The target is an MBL fold metallo-hydrolase from Candidatus Bathyarchaeota archaeon.

Target sequence: MLFTLENFHPSLKEIYLVQGIGLCSNIYIINRGKPTLIDCGNGLTENSIKPYLDKLLIRNIEQVVLTHNHLDHTGGLREILRYFKPKIFIHKLDFKLPFLTNKSLTSFVEDNNVISIGEGELTVLHTPGHTAGSICIYEEKNKILFSGDTVFPGGFFGRTDLPTGNFKALINSLKRLTNLDAEFLLAGHEEPVFKNAKKHIEASYKAALNFF

Starting binder sequence: SERAQREYELRGLVYFLQDENEKRFVEYLRRTGKMGEDDDEADVDVEDDEEDERIIDSFLAFIEDLIKRLL

Predicted complex (target, then binder):
Amino acid sequence: MLFTLENFHPSLKEIYLVQGIGLCSNIYIINRGKPTLIDCGNGLTENSIKPYLDKLLIRNIEQVVLTHNHLDHTGGLREILRYFKPKIFIHKLDFKLPFLTNKSLTSFVEDNNVISIGEGELTVLHTPGHTAGSICIYEEKNKILFSGDTVFPGGFFGRTDLPTGNFKALINSLKRLTNLDAEFLLAGHEEPVFKNAKKHIEASYKAALNFF
Amino acid sequence: SERAQREYELRGLVYFLQDENEKRFVEYLRRTGKMGEDDDEADVDVEDDEEDERIIDSFLAFIEDLIKRLL
Repeated sequence: MLFTLENFHPSLKEIYLVQGIGLCSNIYIINRGKPTLIDCGNGLTENSIKPYLDKLLIRNIEQVVLTHNHLDHTGGLREILRYFKPKIFIHKLDFKLPFLTNKSLTSFVEDNNVISIGEGELTVLHTPGHTAGSICIYEEKNKILFSGDTVFPGGFFGRTDLPTGNFKALINSLKRLTNLDAEFLLAGHEEPVFKNAKKHIEASYKAALNFF
Repeated sequence: SERAQREYELRGLVYFLQDENEKRFVEYLRRTGKMGEDDDEADVDVEDDEEDERIIDSFLAFIEDLIKRLL
């Protein structure tokens, strides 16, 4: 299902959500000069990205940013590669074969790296915990946090019991994220938050501390 | 809810199988000489190999079927 996020707030101009069906990530499309995907879903037919790109008249994807290496976020990359040759951004600690085999298109990101989207910039935050190479992406001008599976609305956070998961690392990542002046929370699952994302991040941190 | 618990459990299974398949693929690359024992996965170039693509396709088809059967 396609959502035009600008309809909820003008700061989200040219940002779109393809909400995943079943075990599938949210897919964010940013069309601000350099068309960019944040995650790719699971690659199943019901979560196909291309029909939505056609609907939006987006004729190229120049960049794909993967928040982490789980298949429900990366599975759609094979579809994107059938049509385009994007630069693929992922943290090196989450680069895994055979799924991410396009090394020639892959650029490894590190903490505080900056990715241009044309009209604006994305700042990479290395936020290990859910996976070792999990990242969040912060668009500072519009106060937008793409949190992958690190922060969820309502005081929830990513599970850490899977391969490369680390609960202490997650707590440290959540603590760091509370310092952001975030207004919008665009997580890897669940509904977007269109107001006071900082309070949601604080709730996730406090909840993780109480669980610890 | 019962649906939320099932989705949680399915994700765990899917991600553990993903991890297992990734390990088996690295073992395959080392066994076939495409990757040295000391190589990092980031140092390996496996583009344009039909056998490797077939293995990747087989794994993804299995995961797709699993997800459809469990959800």

All structures and outcomes described here are computed by a structure prediction model, not measured, and real binding may differ.

The first candidate carries E22->M in the binder's first helix, where the glutamate lies against target K96 and L97. The substitution is predicted to diminish binding sharply, and the model can no longer place the binder with confidence. Methionine has a similar reach but no charge, which suggests that an acid is valuable beside K96. The starting design remains the baseline.

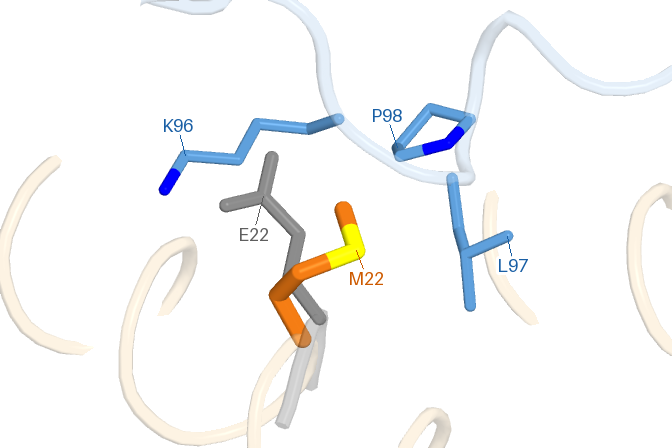
E22->M beside target K96, L97 and P98, with the old side chain in gray, the new one in orange and target residues in blue. Only one of the repeated predictions is pictured each time, with dashes for its possible hydrogen bonds; the text goes by what most predictions agree on, which may be fewer bonds.

Y15->N/L70->N alters both helices. Binder Y15 touches target H70, D72 and L162 and hydrogen-bonds to D72, while binder L70 has no lasting contact. This candidate is more likely to bind, by the model, and becomes the baseline. N15 keeps H70 and L162 but gives up D72, N70 stays off the target, and binder E7 gains contact with target L23. The contacts do not explain the gain, and neither substitution can be credited alone.

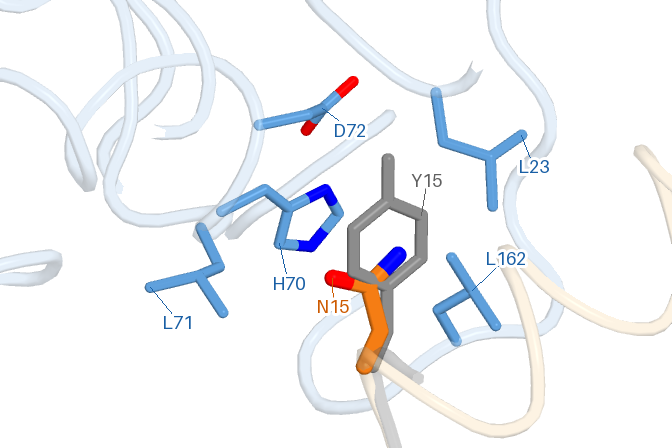
Y15->N with target L23, H70, L71, D72 and L162.

In E7->W/G12->I, the binder's first helix exchanges a glutamate resting on target L23 and a glycine that grazes target R159 and L162. Predicted binding falls steeply, and no reliable pose emerges. Both replacements add bulk, which may keep the helix from seating. The baseline stands.

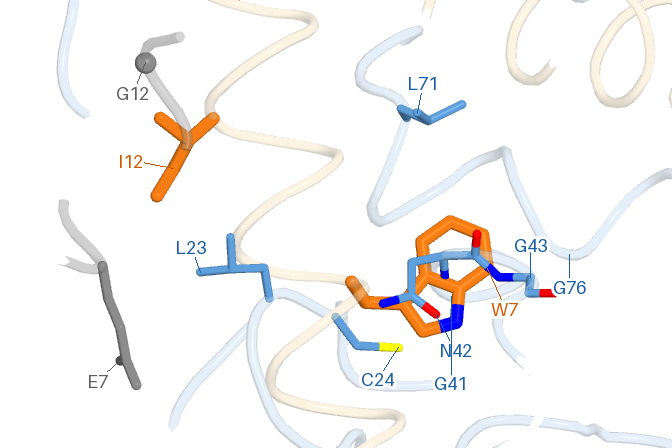
E7->W/G12->I laid onto the baseline pose, with target residues including L23, C24, N42 and L71.

F16->R/F59->M replaces two binder aromatics: F16 covers target L162 and P163, and F59 meets target L71 and F99. The pair is predicted to diminish binding and is dropped. R16 forms a salt bridge with target D161 and a hydrogen bond to its backbone, but leaves P163 and approaches the like charge of target R159. M59 only brushes target P98. The new polar bonds apparently cannot pay for the repulsion and lost nonpolar packing.

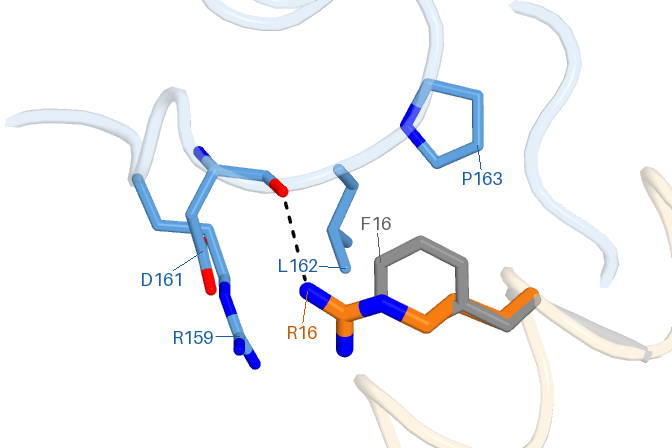
F16->R with target R159, D161, L162 and P163.

The next candidate is E7->Y/E22->W. In the baseline, binder E7 touches target L23, and binder E22 touches target K96 and F99. By the model, it is far less likely to bind, with no dependable placement, so it is set aside. Losing the acid at position 22 could be enough, as with methionine, though the ring at position 7 may contribute.

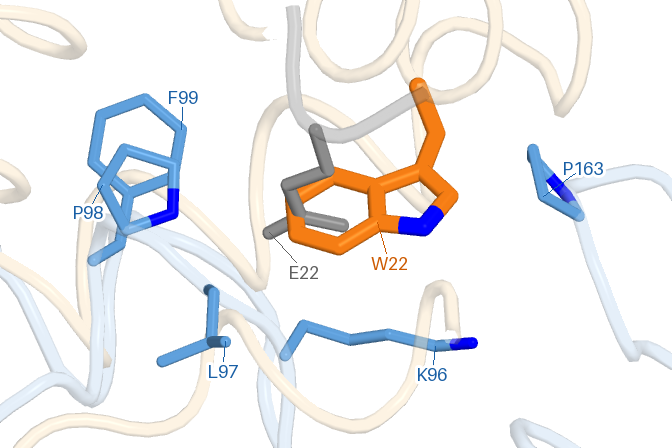
E22->W laid onto the baseline pose, with target K96, L97, P98, F99 and P163.

L10->F/E53->R changes a first-helix leucine that sits on target L23 and a second-helix glutamate at the fringe of target R78. A large loss of binding is predicted, and the baseline is kept. F10 still reaches L23, but the binder shifts: R53 skims target T101, and binder Q18 and E22 both leave target F99. Repulsion from R78 or crowding by the larger ring could drive the movement.

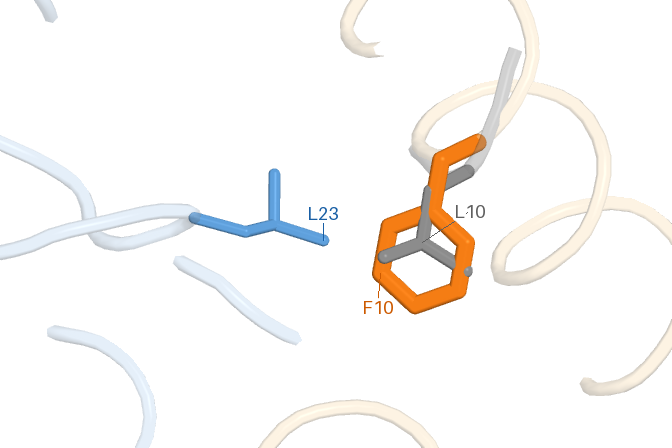
L10->F beside target L23.

Q18->F/L60->D involves two binder residues that contact target L71. Q18 also touches target F99 and hydrogen-bonds to the backbone of target N69 and L71. This combination is predicted to diminish binding severely, leaving the pose uncertain, and is not retained. Phenylalanine cannot make those hydrogen bonds, and aspartate brings a charge to a nonpolar patch; either could be costly.

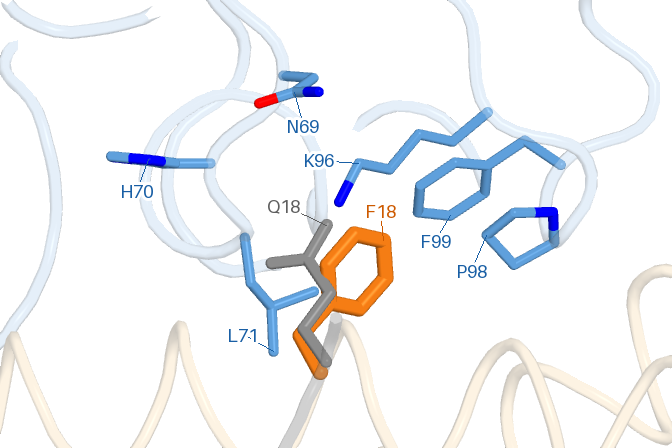
Q18->F with target N69, H70, L71, K96, P98 and F99.

R24->E reverses a charge in the binder's first helix, at a position with no persistent target contact. The candidate is much less likely to bind, by the model, which finds no convincing pose. Interface contacts offer no explanation, although another acid in an already acidic binder might disturb its fold. Arginine stays.

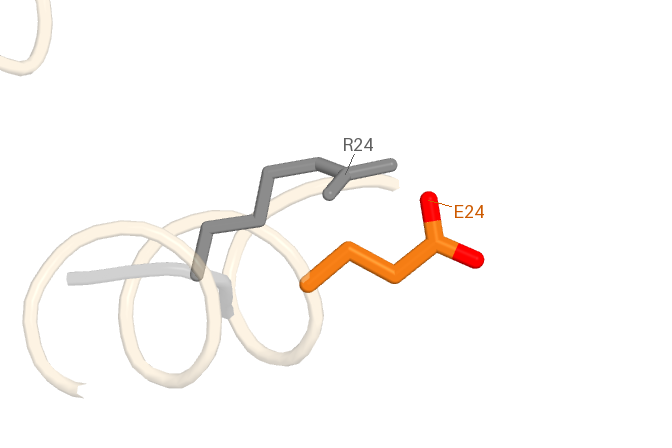
R24->E laid onto the baseline pose, with no target residue near enough to be drawn.

In the binder's long connecting loop, D48->Y replaces an aspartate that scarcely reaches target T101 and N102. The substitution is predicted to boost binding and joins the baseline. Y48 lies against target P98 and T101 and hydrogen-bonds to the P98 backbone. Elsewhere, binder N15 gains a hydrogen bond to target H70, and binder L60 regains target F99. Tyrosine probably suits this site because its ring can cover a proline while its hydroxyl serves a polar partner.

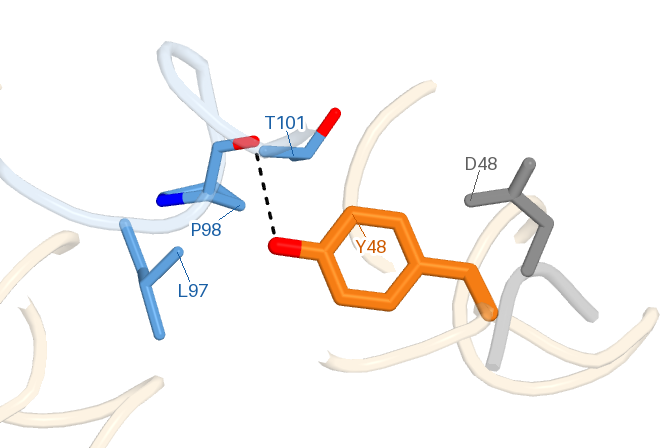
D48->Y with target L97, P98 and T101.

N15->Y restores the original residue where the binder's asparagine touches target L162 and hydrogen-bonds to target H70. Predicted binding is essentially unchanged, and N15 is kept. Tyrosine contacts both residues but makes its hydrogen bond to target D72 instead. The two arrangements seem equivalent here, which cautions against crediting the earlier gain to N15 alone.

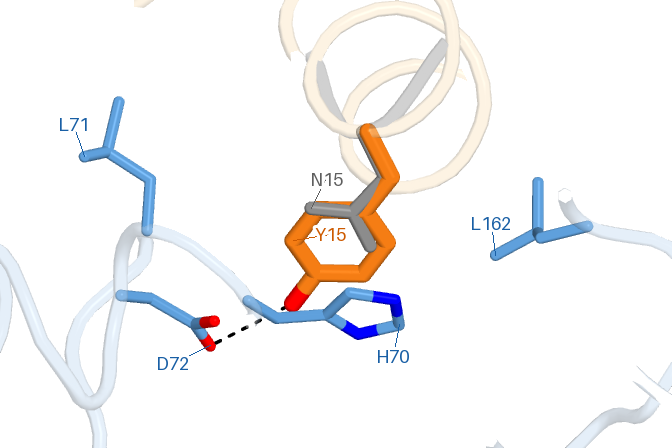
N15->Y with target H70, L71, D72 and L162.

E41->K reverses the charge of a binder loop residue that rests on target K96 and L97, forming a salt bridge with the former and a hydrogen bond to the latter's backbone. By the model, this candidate is about as likely to bind as the baseline, which stays. K41 lies against target F95 and L97, while binder D19 and E22 form salt bridges with K96. These neighboring acids plausibly compensate for the lost glutamate.

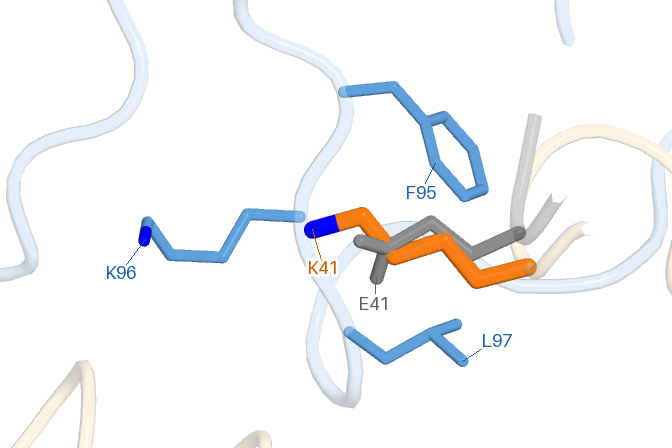
E41->K with target F95, K96 and L97.

Q18->R/A42->V alters the binder glutamine bonded to the backbone of target N69 and L71, along with a loop alanine nestled against target K92, F95 and F108. Together they are predicted to diminish binding greatly, and neither is adopted. R18 keeps the bond to N69 but loses target H70 and L71. V42 preserves the alanine's contacts and adds a backbone hydrogen bond to target K103. The lost fit at position 18 is a reasonable suspect, though valine's extra bulk may also matter.

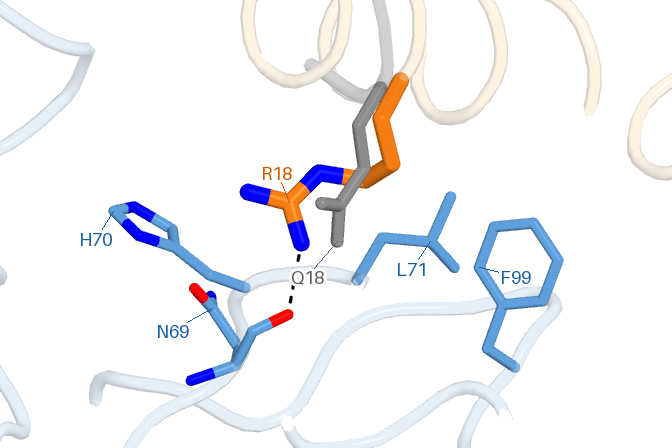
Q18->R with target N69, H70, L71 and F99.

A42->Y changes only that binder alanine, set against target K92, F95 and F108. The result is less likely to bind, by the model, so alanine remains. Y42 gains the backbone hydrogen bond to target K103 but loses F108, and distant contacts also go, including binder R11 with target L23 and binder F16 with target L162. A large ring here may nudge the whole binder out of its best fit.

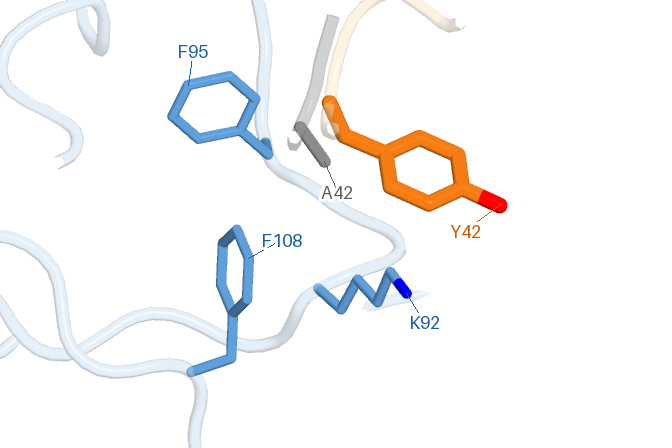
A42->Y with target K92, F95 and F108.

With R11->I, the first helix gives up an arginine that touches target L23 and forms a salt bridge with target D72. The model predicts diminished binding, and the baseline holds. I11 keeps the L23 contact but cannot pair with D72. Arginine's combination of a nonpolar stem and a charged tip appears to suit these mixed surroundings better.

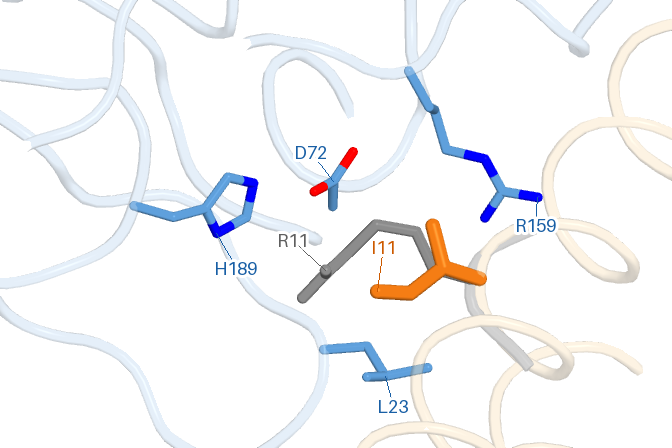
R11->I with target L23, D72, R159 and H189.

N21->F/L60->V replaces a first-helix asparagine just within reach of target P98 and F99, and a second-helix leucine touching target L71 and F99. This pair is predicted to boost binding and forms the new baseline. F21 settles against P98 and F99, while the smaller V60 keeps F99 and releases L71. Aromatic coverage of this nonpolar patch is a likely benefit, but the substitutions are not tested separately.

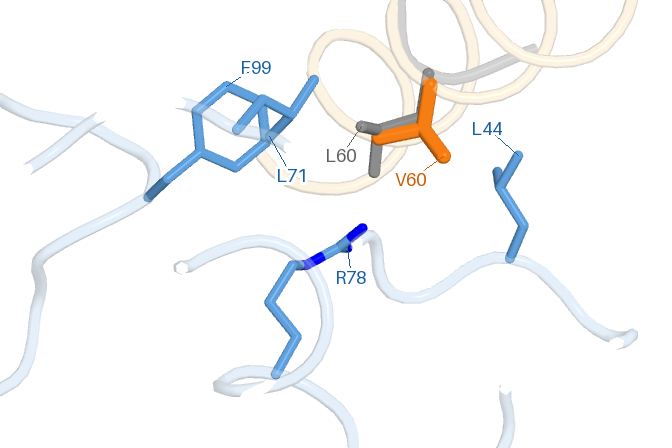
L60->V with target L44, L71, R78 and F99.

E7->Q/D45->N turns two binder acids into amides. E7 rests on target L23, and loop residue D45 touches target K103 and hydrogen-bonds to its backbone. There is no appreciable change in predicted binding, and the baseline is retained. Q7 makes only glancing contact with L23, and N45 stays against K103 without the hydrogen bond. Neither charge seems essential.

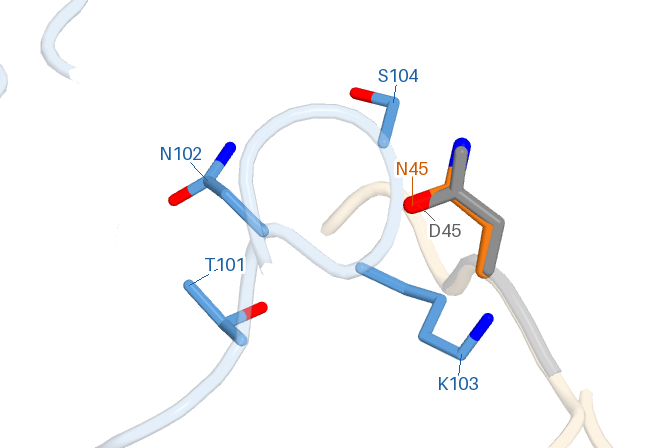
D45->N with target T101, N102, K103 and S104.

In Y8->Q/I56->L, the residues replaced are binder Y8, which lies on target R159 and shares a backbone hydrogen bond with it, and binder I56, which touches target R78, P98 and F99. The candidate is less likely to bind, by the model, and is discarded. Q8 preserves both interactions with R159, whereas L56 loses F99. Isoleucine's branching may fit the patch better, although the missing tyrosine ring could also count.

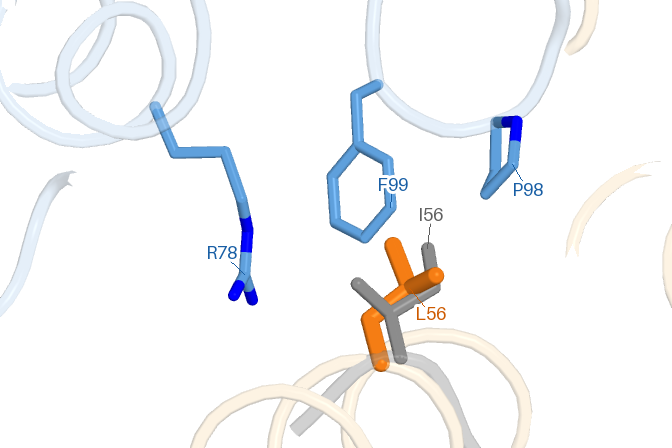
I56->L with target R78, P98 and F99.

E22->Y/D57->E changes the binder glutamate beside target K96 and lengthens a second-helix aspartate that forms a salt bridge with target R78. Binding is predicted to diminish substantially, so both are rejected. Y22 spreads over target K96, L97 and P98, but E57 loses the salt bridge, and binder E41 loses its own with K96. Added packing seems a poor exchange for well-placed acids, in keeping with the other substitutions at position 22.

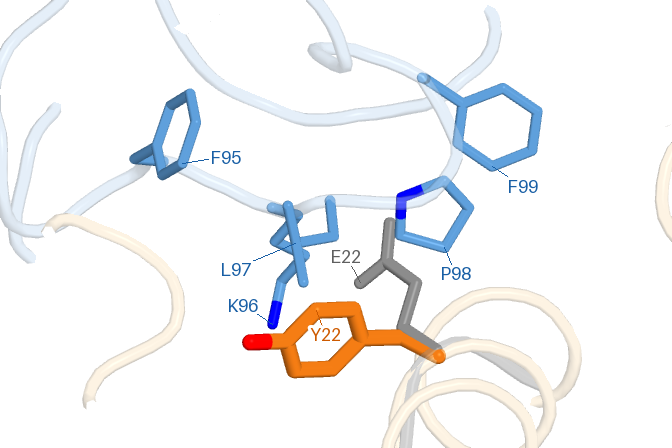
E22->Y with target F95, K96, L97, P98 and F99.

The best design overall carries Y15->N/N21->F/D48->Y/L60->V/L70->N. By the model, it is far more likely to bind than the starting design, and its interface is predicted with confidence.

Final binder sequence: SERAQREYELRGLVNFLQDEFEKRFVEYLRRTGKMGEDDDEADVDVEYDEEDERIIDSFVAFIEDLIKRNL

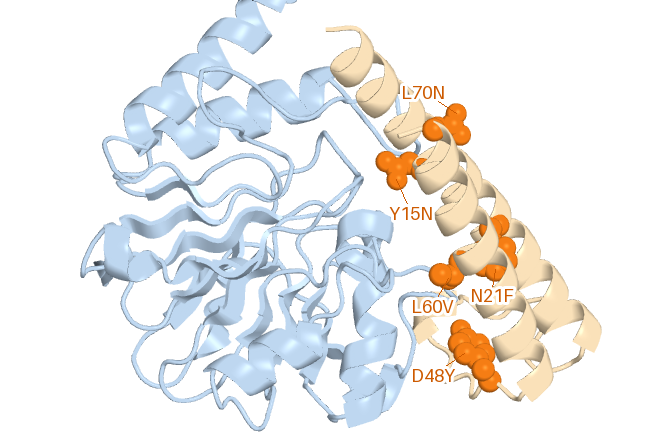
The final complex, with the target in pale blue, the binder in pale orange and side chains that differ from the start as orange spheres.

The predictions favor a binder that covers the nonpolar patch at target P98 and F99, using aromatic rings at binder positions 21, 25, 48 and 59 and branched aliphatic side chains at 56 and 60. Y48 is the one improvement isolated by a single substitution. Further nonpolar contacts come from binder F16 on target L162 and P163, binder I63 on target L71, and binder L10, I67 and L71 on target L23.

Around this packing, the model prefers glutamine at binder position 18 for the backbone of target N69 and L71, glutamate at 22 near target K96, and acids at 53 and 57 facing target R78, though the evidence for 18, 53 and 57 comes from paired substitutions. It also favors a small residue at 42 and arginine at 11, even though that arginine's salt bridge to target D72 is absent from the final model. There is some latitude: position 15 accepts asparagine or tyrosine, position 41 tolerates a charge reversal, and positions 7 and 45 tolerate amides.

The predictions argue against replacing binder E22 with a nonpolar or aromatic residue, placing a large ring at 42, or reversing the charge at 24 despite its distance from the target. With less certainty, they also discourage bulk at binder positions 7, 10 and 12, positive charge facing target R78 or R159, and an acid against target L71.